# Redesigning a minibinder against a Glycine U-box protein

The target is U-box domain-containing protein 14-like, from Glycine subgenus Soja.

Target sequence: MAKENAACVLLRLSQVEESKAAIGRSGAIPLLVCLLESGGFHAKKDASTALYSLCMVKENKTRAVKAGIMKVLVELMADIESNIVDKSAYVVSVLVAVPEARAALVEEGGMPMLVEIVEVGM

Starting binder: MKISFKKIVEASKDREIARKYYKKQAREARKVLEKGNPTDKELEIIIHILLLRIPALKNPDDPLFKEYAKKLLEEFGPLD

Backbone model:
Amino acid sequence: MAKENAACVLLRLSQVEESKAAIGRSGAIPLLVCLLESGGFHAKKDASTALYSLCMVKENKTRAVKAGIMKVLVELMADIESNIVDKSAYVVSVLVAVPEARAALVEEGGMPMLVEIVEVGM
Amino acid sequence: MKISFKKIVEASKDREIARKYYKKQAREARKVLEKGNPTDKELEIIIHILLLRIPALKNPDDPLFKEYAKKLLEEFGPLD
Repeated sequence: MAKENAACVLLRLSQVEESKAAIGRSGAIPLLVCLLESGGFHAKKDASTALYSLCMVKENKTRAVKAGIMKVLVELMADIESNIVDKSAYVVSVLVAVPEARAALVEEGGMPMLVEIVEVGM
Repeated sequence: MKISFKKIVEASKDREIARKYYKKQAREARKVLEKGNPTDKELEIIIHILLLRIPALKNPDDPLFKEYAKKLLEEFGPLD
């Protein structure tokens, strides 16, 4: 609804490189994390795509970790059958360039989960 | 720990070889994690090896998968 329209607008704005840091400073990242956690499929898809783009900028990686994104991403990836698991993995892949994201992944139980996926999946 | 993203990417061309290679890499990652105390760089590399498997399983033809694999080779290759 209104939250899902906001994700779509933020996705469009996040395609402009110069805007990424400004969008992150504006408070958009906690909103996108909320949509990633609680949104319907379309909102999760748009939020994950926006977060992937915004988190190309280092200061936004830190903002996303502080907003609690890693817990949400671990939960989404644990549902290996979902339509969002690969998008979630791509978001994690850009976040873990910073040490606080790696620490959060460990703290949220992400490492045993990832090992299980690789050993069992396929 | 010596892990080669180049071999992982090349193994993706054949699903049977990729499956065996990924299982081997997961076992090596498990050993490092269970001993506890990977260096920061070792942890980062292990995370990427395990993460790369997810898009490889879901959609290996995705341009994002190819870009991710390419970035890993550039940043961490030649790794081992």

All structures and effects on binding here are a model's predictions, not measurements.

## Arginine 19 to valine, proline 55 to tryptophan

Binder Arg19, in helix 2, grazes target Met122, while Pro55, in helix 3, rests against target Tyr90. Predicted binding moves sharply downward from the starting design, which remains the incumbent.

Val19 makes no lasting contact. Trp55 keeps Tyr90 and hydrogen-bonds to the backbone of target Asp86, but binder Ile54 trades target Val85 and Ala89 for Val118. The bulky ring may displace its neighbor.

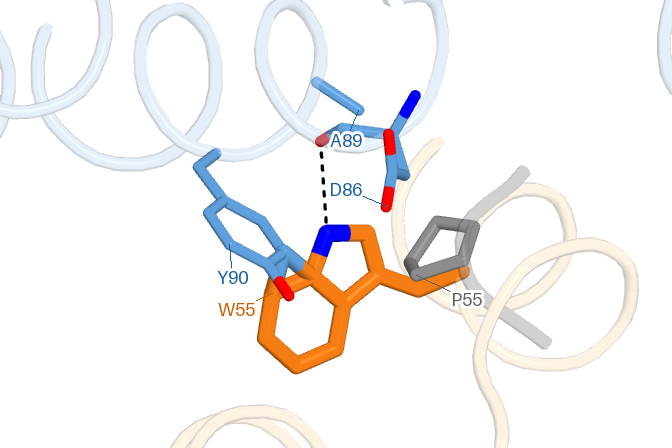
Proline 55 to tryptophan near target Asp86, Ala89 and Tyr90, with the old side chain gray, the new orange and target residues blue. Each close-up shows one of several predicted models, with close polar atoms joined by dashes; the description keeps to bonds found in a majority of the models.

## Proline 38 to valine, isoleucine 49 to alanine

Neither binder residue, Pro38 in a loop or Ile49 in helix 3, steadily touches the target. The prediction places this mutant above the incumbent, and both changes are kept.

The replacements also stay clear, but binder Ala26 now meets target Glu119, and binder Arg27 forms a salt bridge with it. The benefit may be indirect, through a repositioning of helix 2.

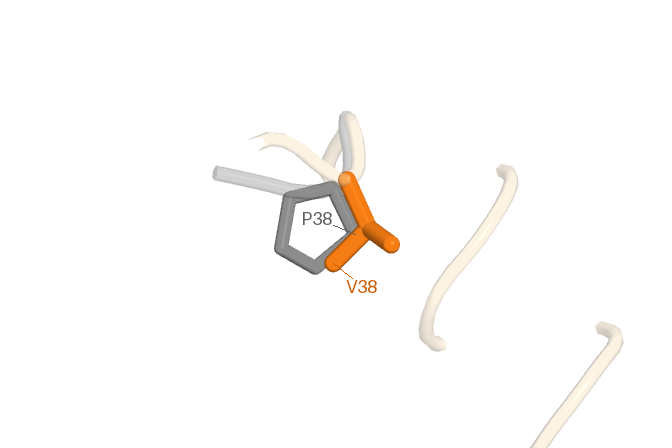
Proline 38 to valine, with no target residue near enough to draw.

## Leucine 33 to methionine, glutamate 44 to alanine

Binder Leu33, in helix 2, contacts target Met111, and Glu44, in helix 3, forms a salt bridge with target Arg102. The mutant's predicted binding is diminished, so it is set aside.

Met33 retains Met111. Ala44 still touches Arg102 but cannot pair with its charge, the likelier source of the loss.

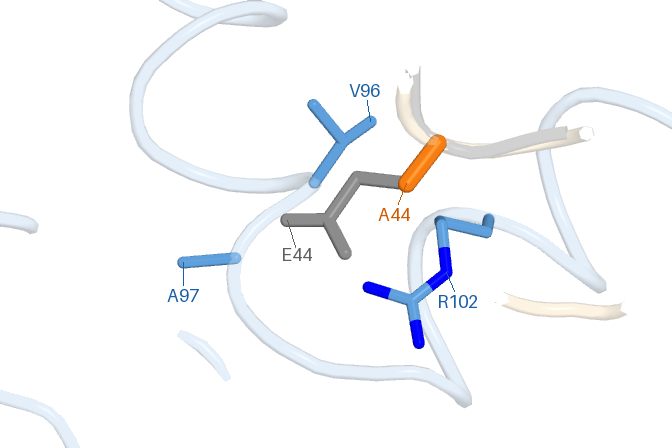
Glutamate 44 to alanine beside target Val96, Ala97 and Arg102.

## Leucine 64 to phenylalanine, phenylalanine 65 to histidine

In binder helix 4, Leu64 lies against target Tyr52 and Tyr90, and the backbone of Phe65 hydrogen-bonds to Tyr90. These changes produce much weaker predicted binding, and the incumbent stands.

Phe64 keeps both tyrosines, but His65 loses the bond, and binder Lys58 releases target Ser82, Val85 and Asp86. Losing a backbone bond suggests that the segment shifts.

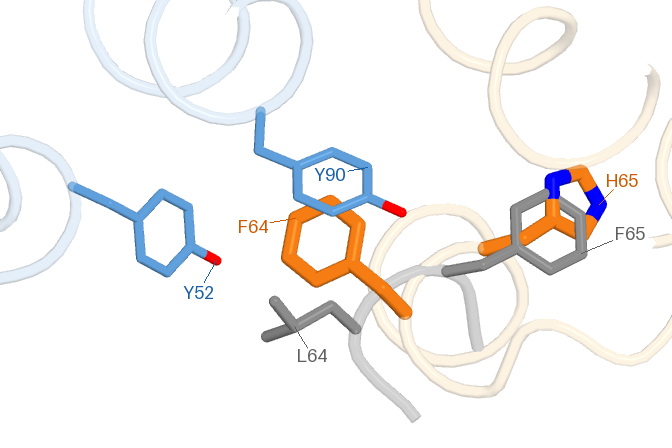
Leucine 64 to phenylalanine and phenylalanine 65 to histidine near target Tyr52 and Tyr90.

## Leucine 33 to phenylalanine, tyrosine 68 to aspartate

Binder Leu33 touches target Met111, while Tyr68, in helix 4, spans target Tyr90 and Ser93. The mutant's affinity is expected to sink far below the incumbent's.

Phe33 adds target Val106, but Asp68 reaches only Tyr90. Placing a short, charged group where an aromatic ring sat probably costs more than that addition returns.

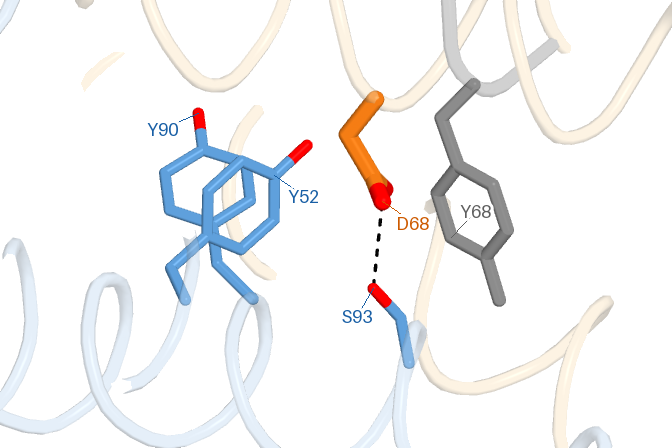
Tyrosine 68 to aspartate with target Tyr52, Tyr90 and Ser93.

## Arginine 30 to glutamine, leucine 50 to tyrosine

Binder Arg30, in helix 2, contacts target Val115 and pairs with Glu119. Leu50, in helix 3, nestles among target Leu114, Val115 and Val118. The changes render the modelled binder far less sticky, and both are dropped.

Gln30 loses the salt bridge, and Tyr50 exchanges Val118 for target Met111. Bridges from binder Arg27 to Glu119 and binder Asp40 to target Arg102 also vanish. Lost charge pairing and an oversized ring could both contribute.

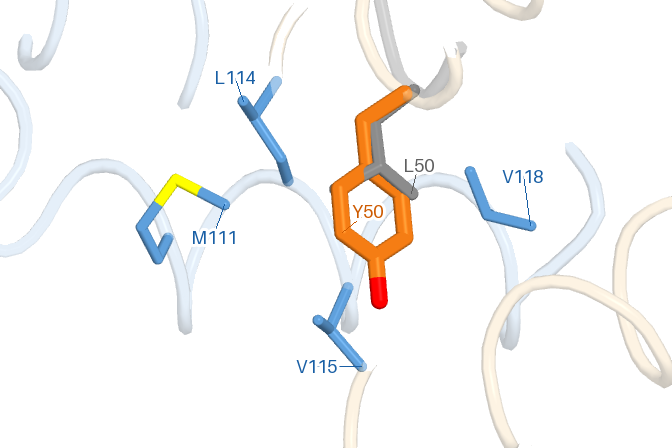
Leucine 50 to tyrosine among target Met111, Leu114, Val115 and Val118.

## Glutamate 44 to proline, aspartate 62 to glutamine

Binder Glu44 pairs with target Arg102, whereas Asp62, in a loop, sits near the like charge of target Asp86. Predicted binding falls steeply, and the incumbent stays.

The model cannot place this mutant reliably, so its contacts are unknown. Proline removes the charge and lacks the backbone hydrogen used in helical bonding, so it may distort helix 3.

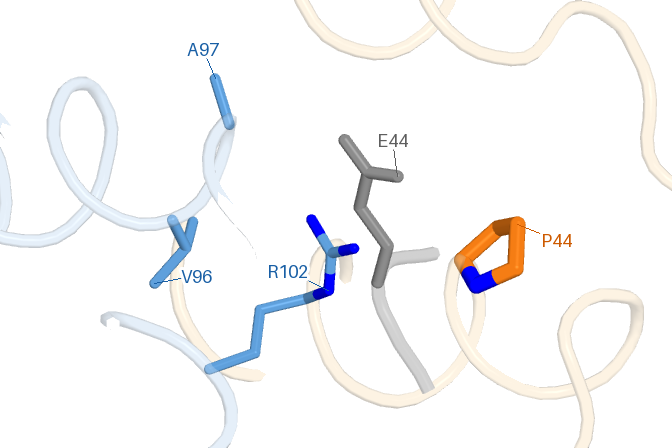
Glutamate 44 to proline, overlaid on the earlier design's pose, near target Val96, Ala97 and Arg102.

## Lysine 23 to tyrosine, lysine 71 to phenylalanine

Binder Lys23, in helix 2, leans on target Glu119, and Lys71, in helix 4, brushes target Met56. The prediction puts the mutant about level with the incumbent, which is retained.

Tyr23 keeps Glu119, and Phe71 has no steady partner. Neither lysine had formed a salt bridge with the target, which may explain the tolerance.

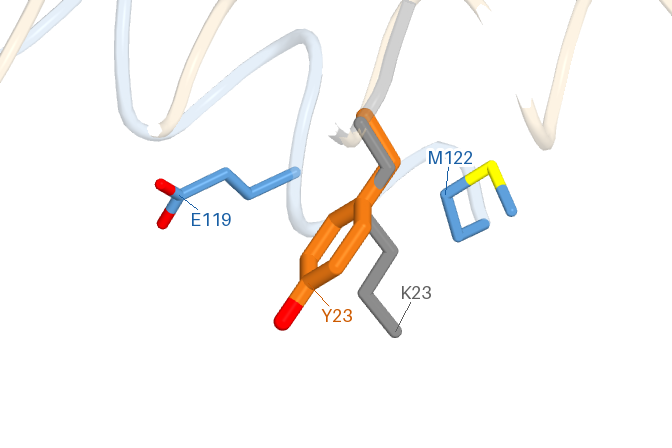
Lysine 23 to tyrosine beside target Glu119 and Met122.

## Leucine 43 to glycine, leucine 64 to isoleucine

Binder Leu43, in helix 3, contacts target Met111, and Leu64 touches target Tyr52 and Tyr90. Predicted binding is greatly diminished, and neither change is kept.

Gly43 loses contact, Ile64 holds only Tyr90, and the salt bridges of binder Arg27 and Asp40 disappear. Binder Val38 and Thr39 gain contacts, but these apparently cannot replace the lost nonpolar packing and charge pairs.

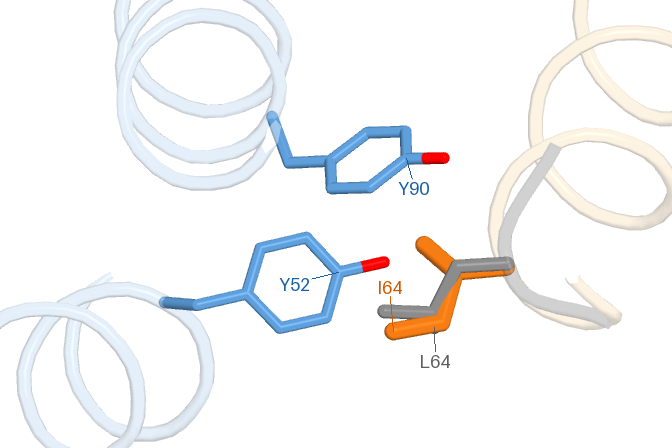
Leucine 64 to isoleucine near target Tyr52 and Tyr90.

## Leucine 43 to isoleucine, leucine 51 to tyrosine

Binder Leu43 meets target Met111, while Leu51, in helix 3, sits among target Ala89, Val92, Ser93 and Leu114. The computed result is much weaker binding, leaving the incumbent in place.

No dependable arrangement of the complex emerges. Tyrosine may be too large for the pocket around position 51, though an effect of Ile43 cannot be excluded.

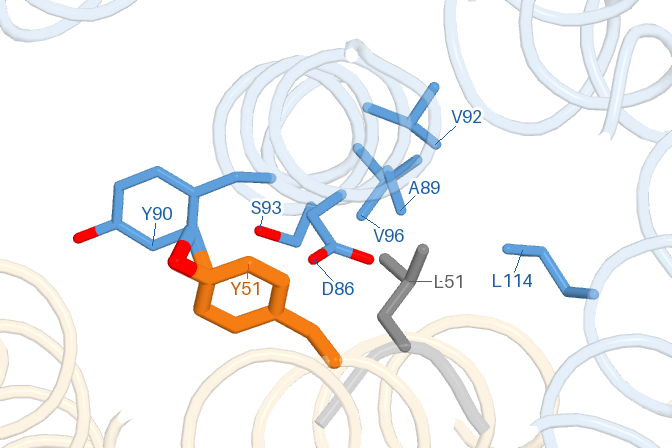
Leucine 51 to tyrosine with target Asp86, Ala89, Tyr90, Val92, Ser93, Val96 and Leu114.

## Lysine 23 to phenylalanine, phenylalanine 65 to leucine

Binder Lys23 touches target Glu119, and Phe65 bonds through its backbone to target Tyr90. The mutant's predicted affinity slips below the incumbent's, so it is discarded.

Leu65 preserves the bond, and Phe23 adds target Met122, but binder Ala26 and Arg27 lose Glu119. That broken salt bridge may be the cost. Since tyrosine was tolerated at 23, a ring there is not a sufficient explanation.

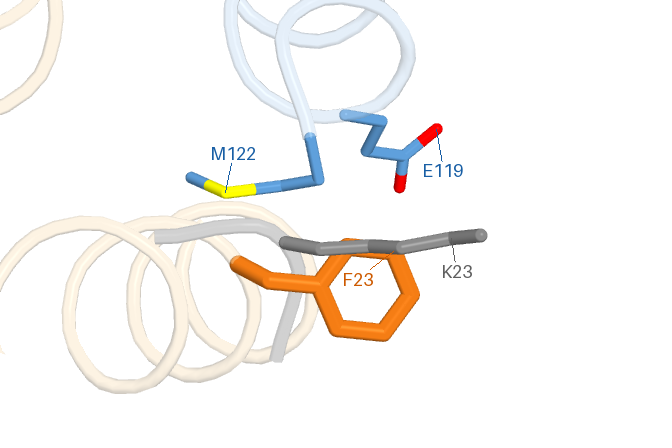
Lysine 23 to phenylalanine beside target Glu119 and Met122.

## Lysine 58 to methionine, lysine 71 to glutamine

Binder Lys58, in helix 3, contacts target Val85 and Asp86 and hydrogen-bonds to the backbone of Ser82. Lys71 skims target Met56. The changes make the modelled binder stickier, and this mutant becomes the incumbent.

Met58 gives up the hydrogen bond, keeps Val85 and Asp86, and adds target Met122, while Gln71 makes no lasting contact. A flexible, nonpolar chain plausibly suits the space between Val85 and Met122.

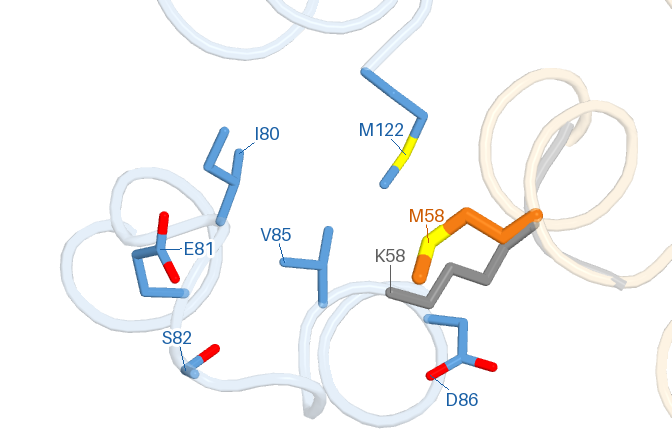
Lysine 58 to methionine among target Ile80, Glu81, Ser82, Val85, Asp86 and Met122.

## Arginine 19 to glutamate, tyrosine 68 to valine

Binder Arg19 now grazes target Gly121, and Tyr68 covers target Tyr90 and Ser93. Predicted binding drops sharply, and the incumbent holds.

Glu19 has no steady partner, and binder Leu57 loses Gly121. Val68, like aspartate before it, misses Ser93, suggesting that reach matters here, although neither replacement is tested alone.

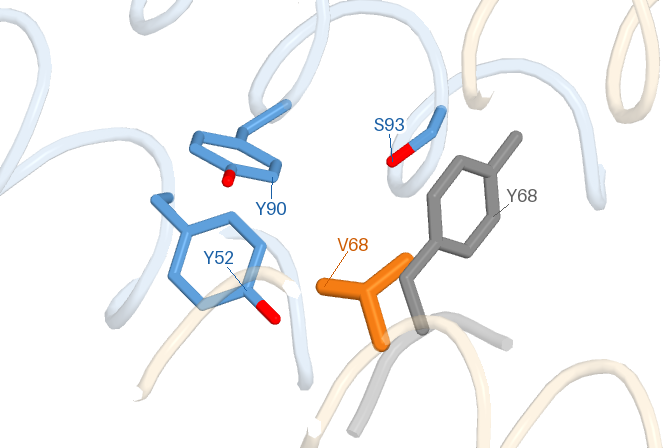
Tyrosine 68 to valine with target Tyr52, Tyr90 and Ser93.

## Histidine 48 to threonine, methionine 58 to tyrosine

In binder helix 3, His48 touches target Ser93, and Met58 contacts target Val85, Asp86 and Met122. The prediction places the mutant far below the incumbent.

Thr48 loses Ser93, while Tyr58 keeps all three partners. The contacts alone do not explain so large a fall.

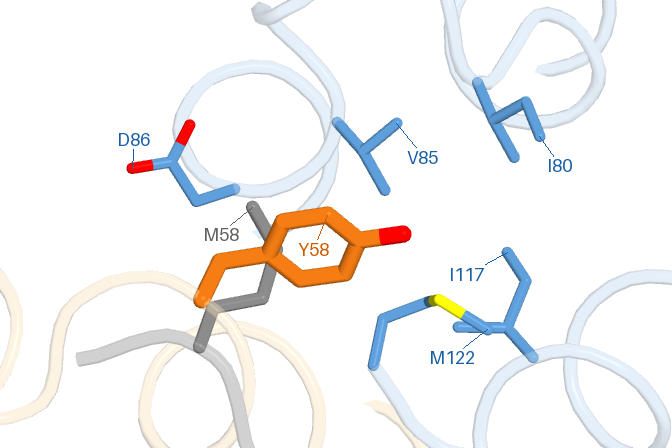
Methionine 58 to tyrosine among target Ile80, Val85, Asp86, Ile117 and Met122.

## Arginine 27 to histidine, methionine 58 to valine

Binder Arg27, in helix 2, pairs with target Glu119, and Met58 spans target Val85, Asp86 and Met122. Modelled binding is reduced, and the changes are dropped.

His27 only brushes Glu119, and Val58 retains just Asp86. Both replacements are probably too short, and histidine is also mostly uncharged.

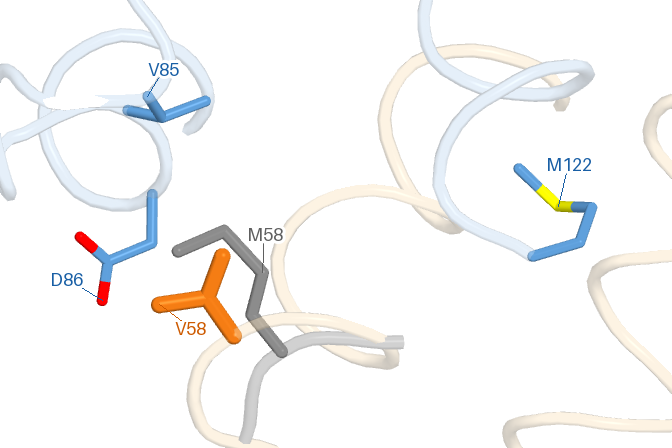
Methionine 58 to valine near target Val85, Asp86 and Met122.

## Leucine 51 to arginine, leucine 57 to aspartate

Binder Leu51 occupies the pocket of target Ala89, Val92, Ser93 and Leu114, while Leu57, further along helix 3, touches target Gly121. These changes yield far weaker predicted binding, and the incumbent remains.

The model finds no trustworthy placement. Burying arginine's charge in a largely nonpolar pocket is a likely cause, and Asp57 may add to it.

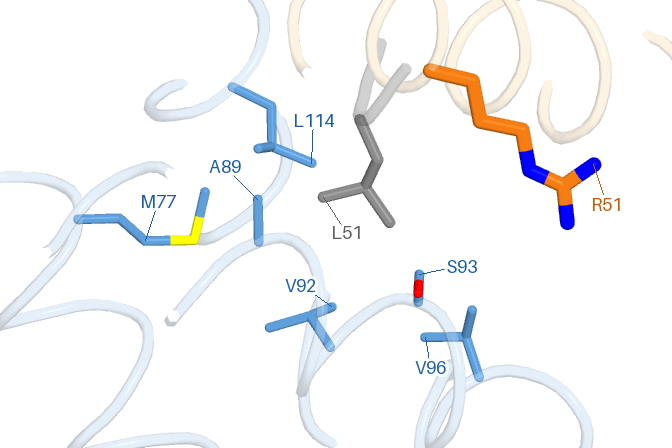
Leucine 51 to arginine, overlaid on the earlier design's pose, among target Met77, Ala89, Val92, Ser93, Val96 and Leu114.

## Arginine 53 to methionine, proline 55 to leucine

In binder helix 3, Arg53 lies against target Val118 and Pro55 against target Tyr90. The mutant's expected affinity rises above the incumbent's, and both changes are carried forward.

Met53 keeps Val118, and Leu55 touches target Asp86, Ala89 and Tyr90. Binder Ile54 trades Ala89 for target Leu114 and Val118, while binder His48 loses target Ser93 and binder Tyr68 loses Tyr90. Leucine may fill this space without tryptophan's bulk and favor a regular helix, while methionine offers Val118 a nonpolar partner.

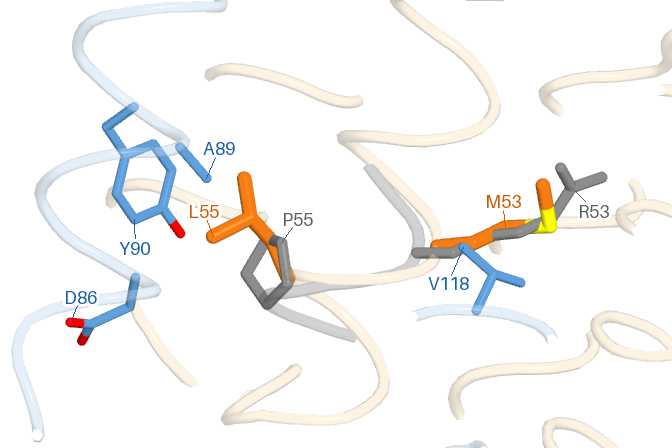
Proline 55 to leucine and arginine 53 to methionine with target Asp86, Ala89, Tyr90 and Val118.

## Lysine 35 to glutamate, leucine 51 to isoleucine

Binder Lys35, in helix 2, has no steady target contact, and Leu51 touches target Ala89, Val92, Ser93 and Leu114. The modelled binder is about as sticky as before, so the incumbent is kept.

Glu35 stays clear, and Ile51 keeps the same partners. Unlike tyrosine or arginine, isoleucine matches leucine in size and nonpolar character, which probably explains the fit.

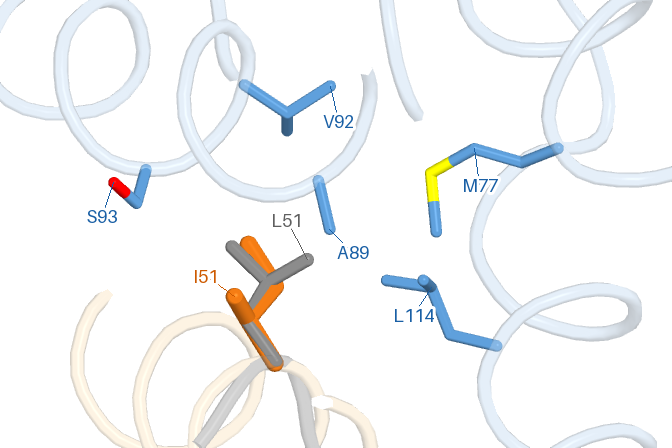
Leucine 51 to isoleucine among target Met77, Ala89, Val92, Ser93 and Leu114.

## The resulting design

The best design carries Val38, Ala49, Met53, Leu55, Met58 and Gln71. It is predicted to bind far better than the starting design, with a confidently modelled interface.

Final binder: MKISFKKIVEASKDREIARKYYKKQAREARKVLEKGNVTDKELEIIIHALLLMILALMNPDDPLFKEYAKQLLEEFGPLD

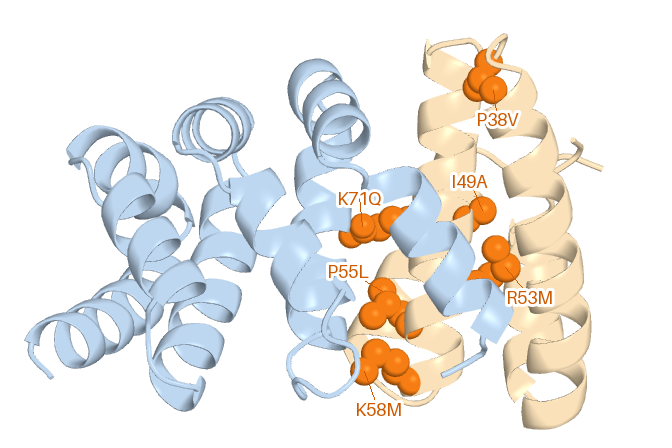
The whole final complex, with the target pale blue, the binder pale orange and side chains differing from the start as orange spheres.

## What this target wants

The predictions favor a nonpolar face on binder helix 3. Leu43, Ile47, Leu50 and Ile54 cover the target surface from Val96 to Val118, and position 51 suits leucine or isoleucine in the pocket by Ala89 and Val92. Met53 against target Val118, Leu55 against Tyr90 and a long, flexible Met58 between Val85 and Met122 extend this face.

Around it, they favor complementary charges: binder Arg27 and Arg30 for target Glu119, and binder Asp40 and Glu44 for target Arg102. On binder helix 4, they favor keeping Leu64, Phe65 and Tyr68 near target Tyr52, Tyr90 and Ser93.

Since changes come in pairs, individual blame is uncertain. Still, the predictions argue against large rings at binder positions 50, 51, 55 and 58, charge at 51, proline at 44, shorter side chains at 43, 58 and 68, and breaking the flanking salt bridges.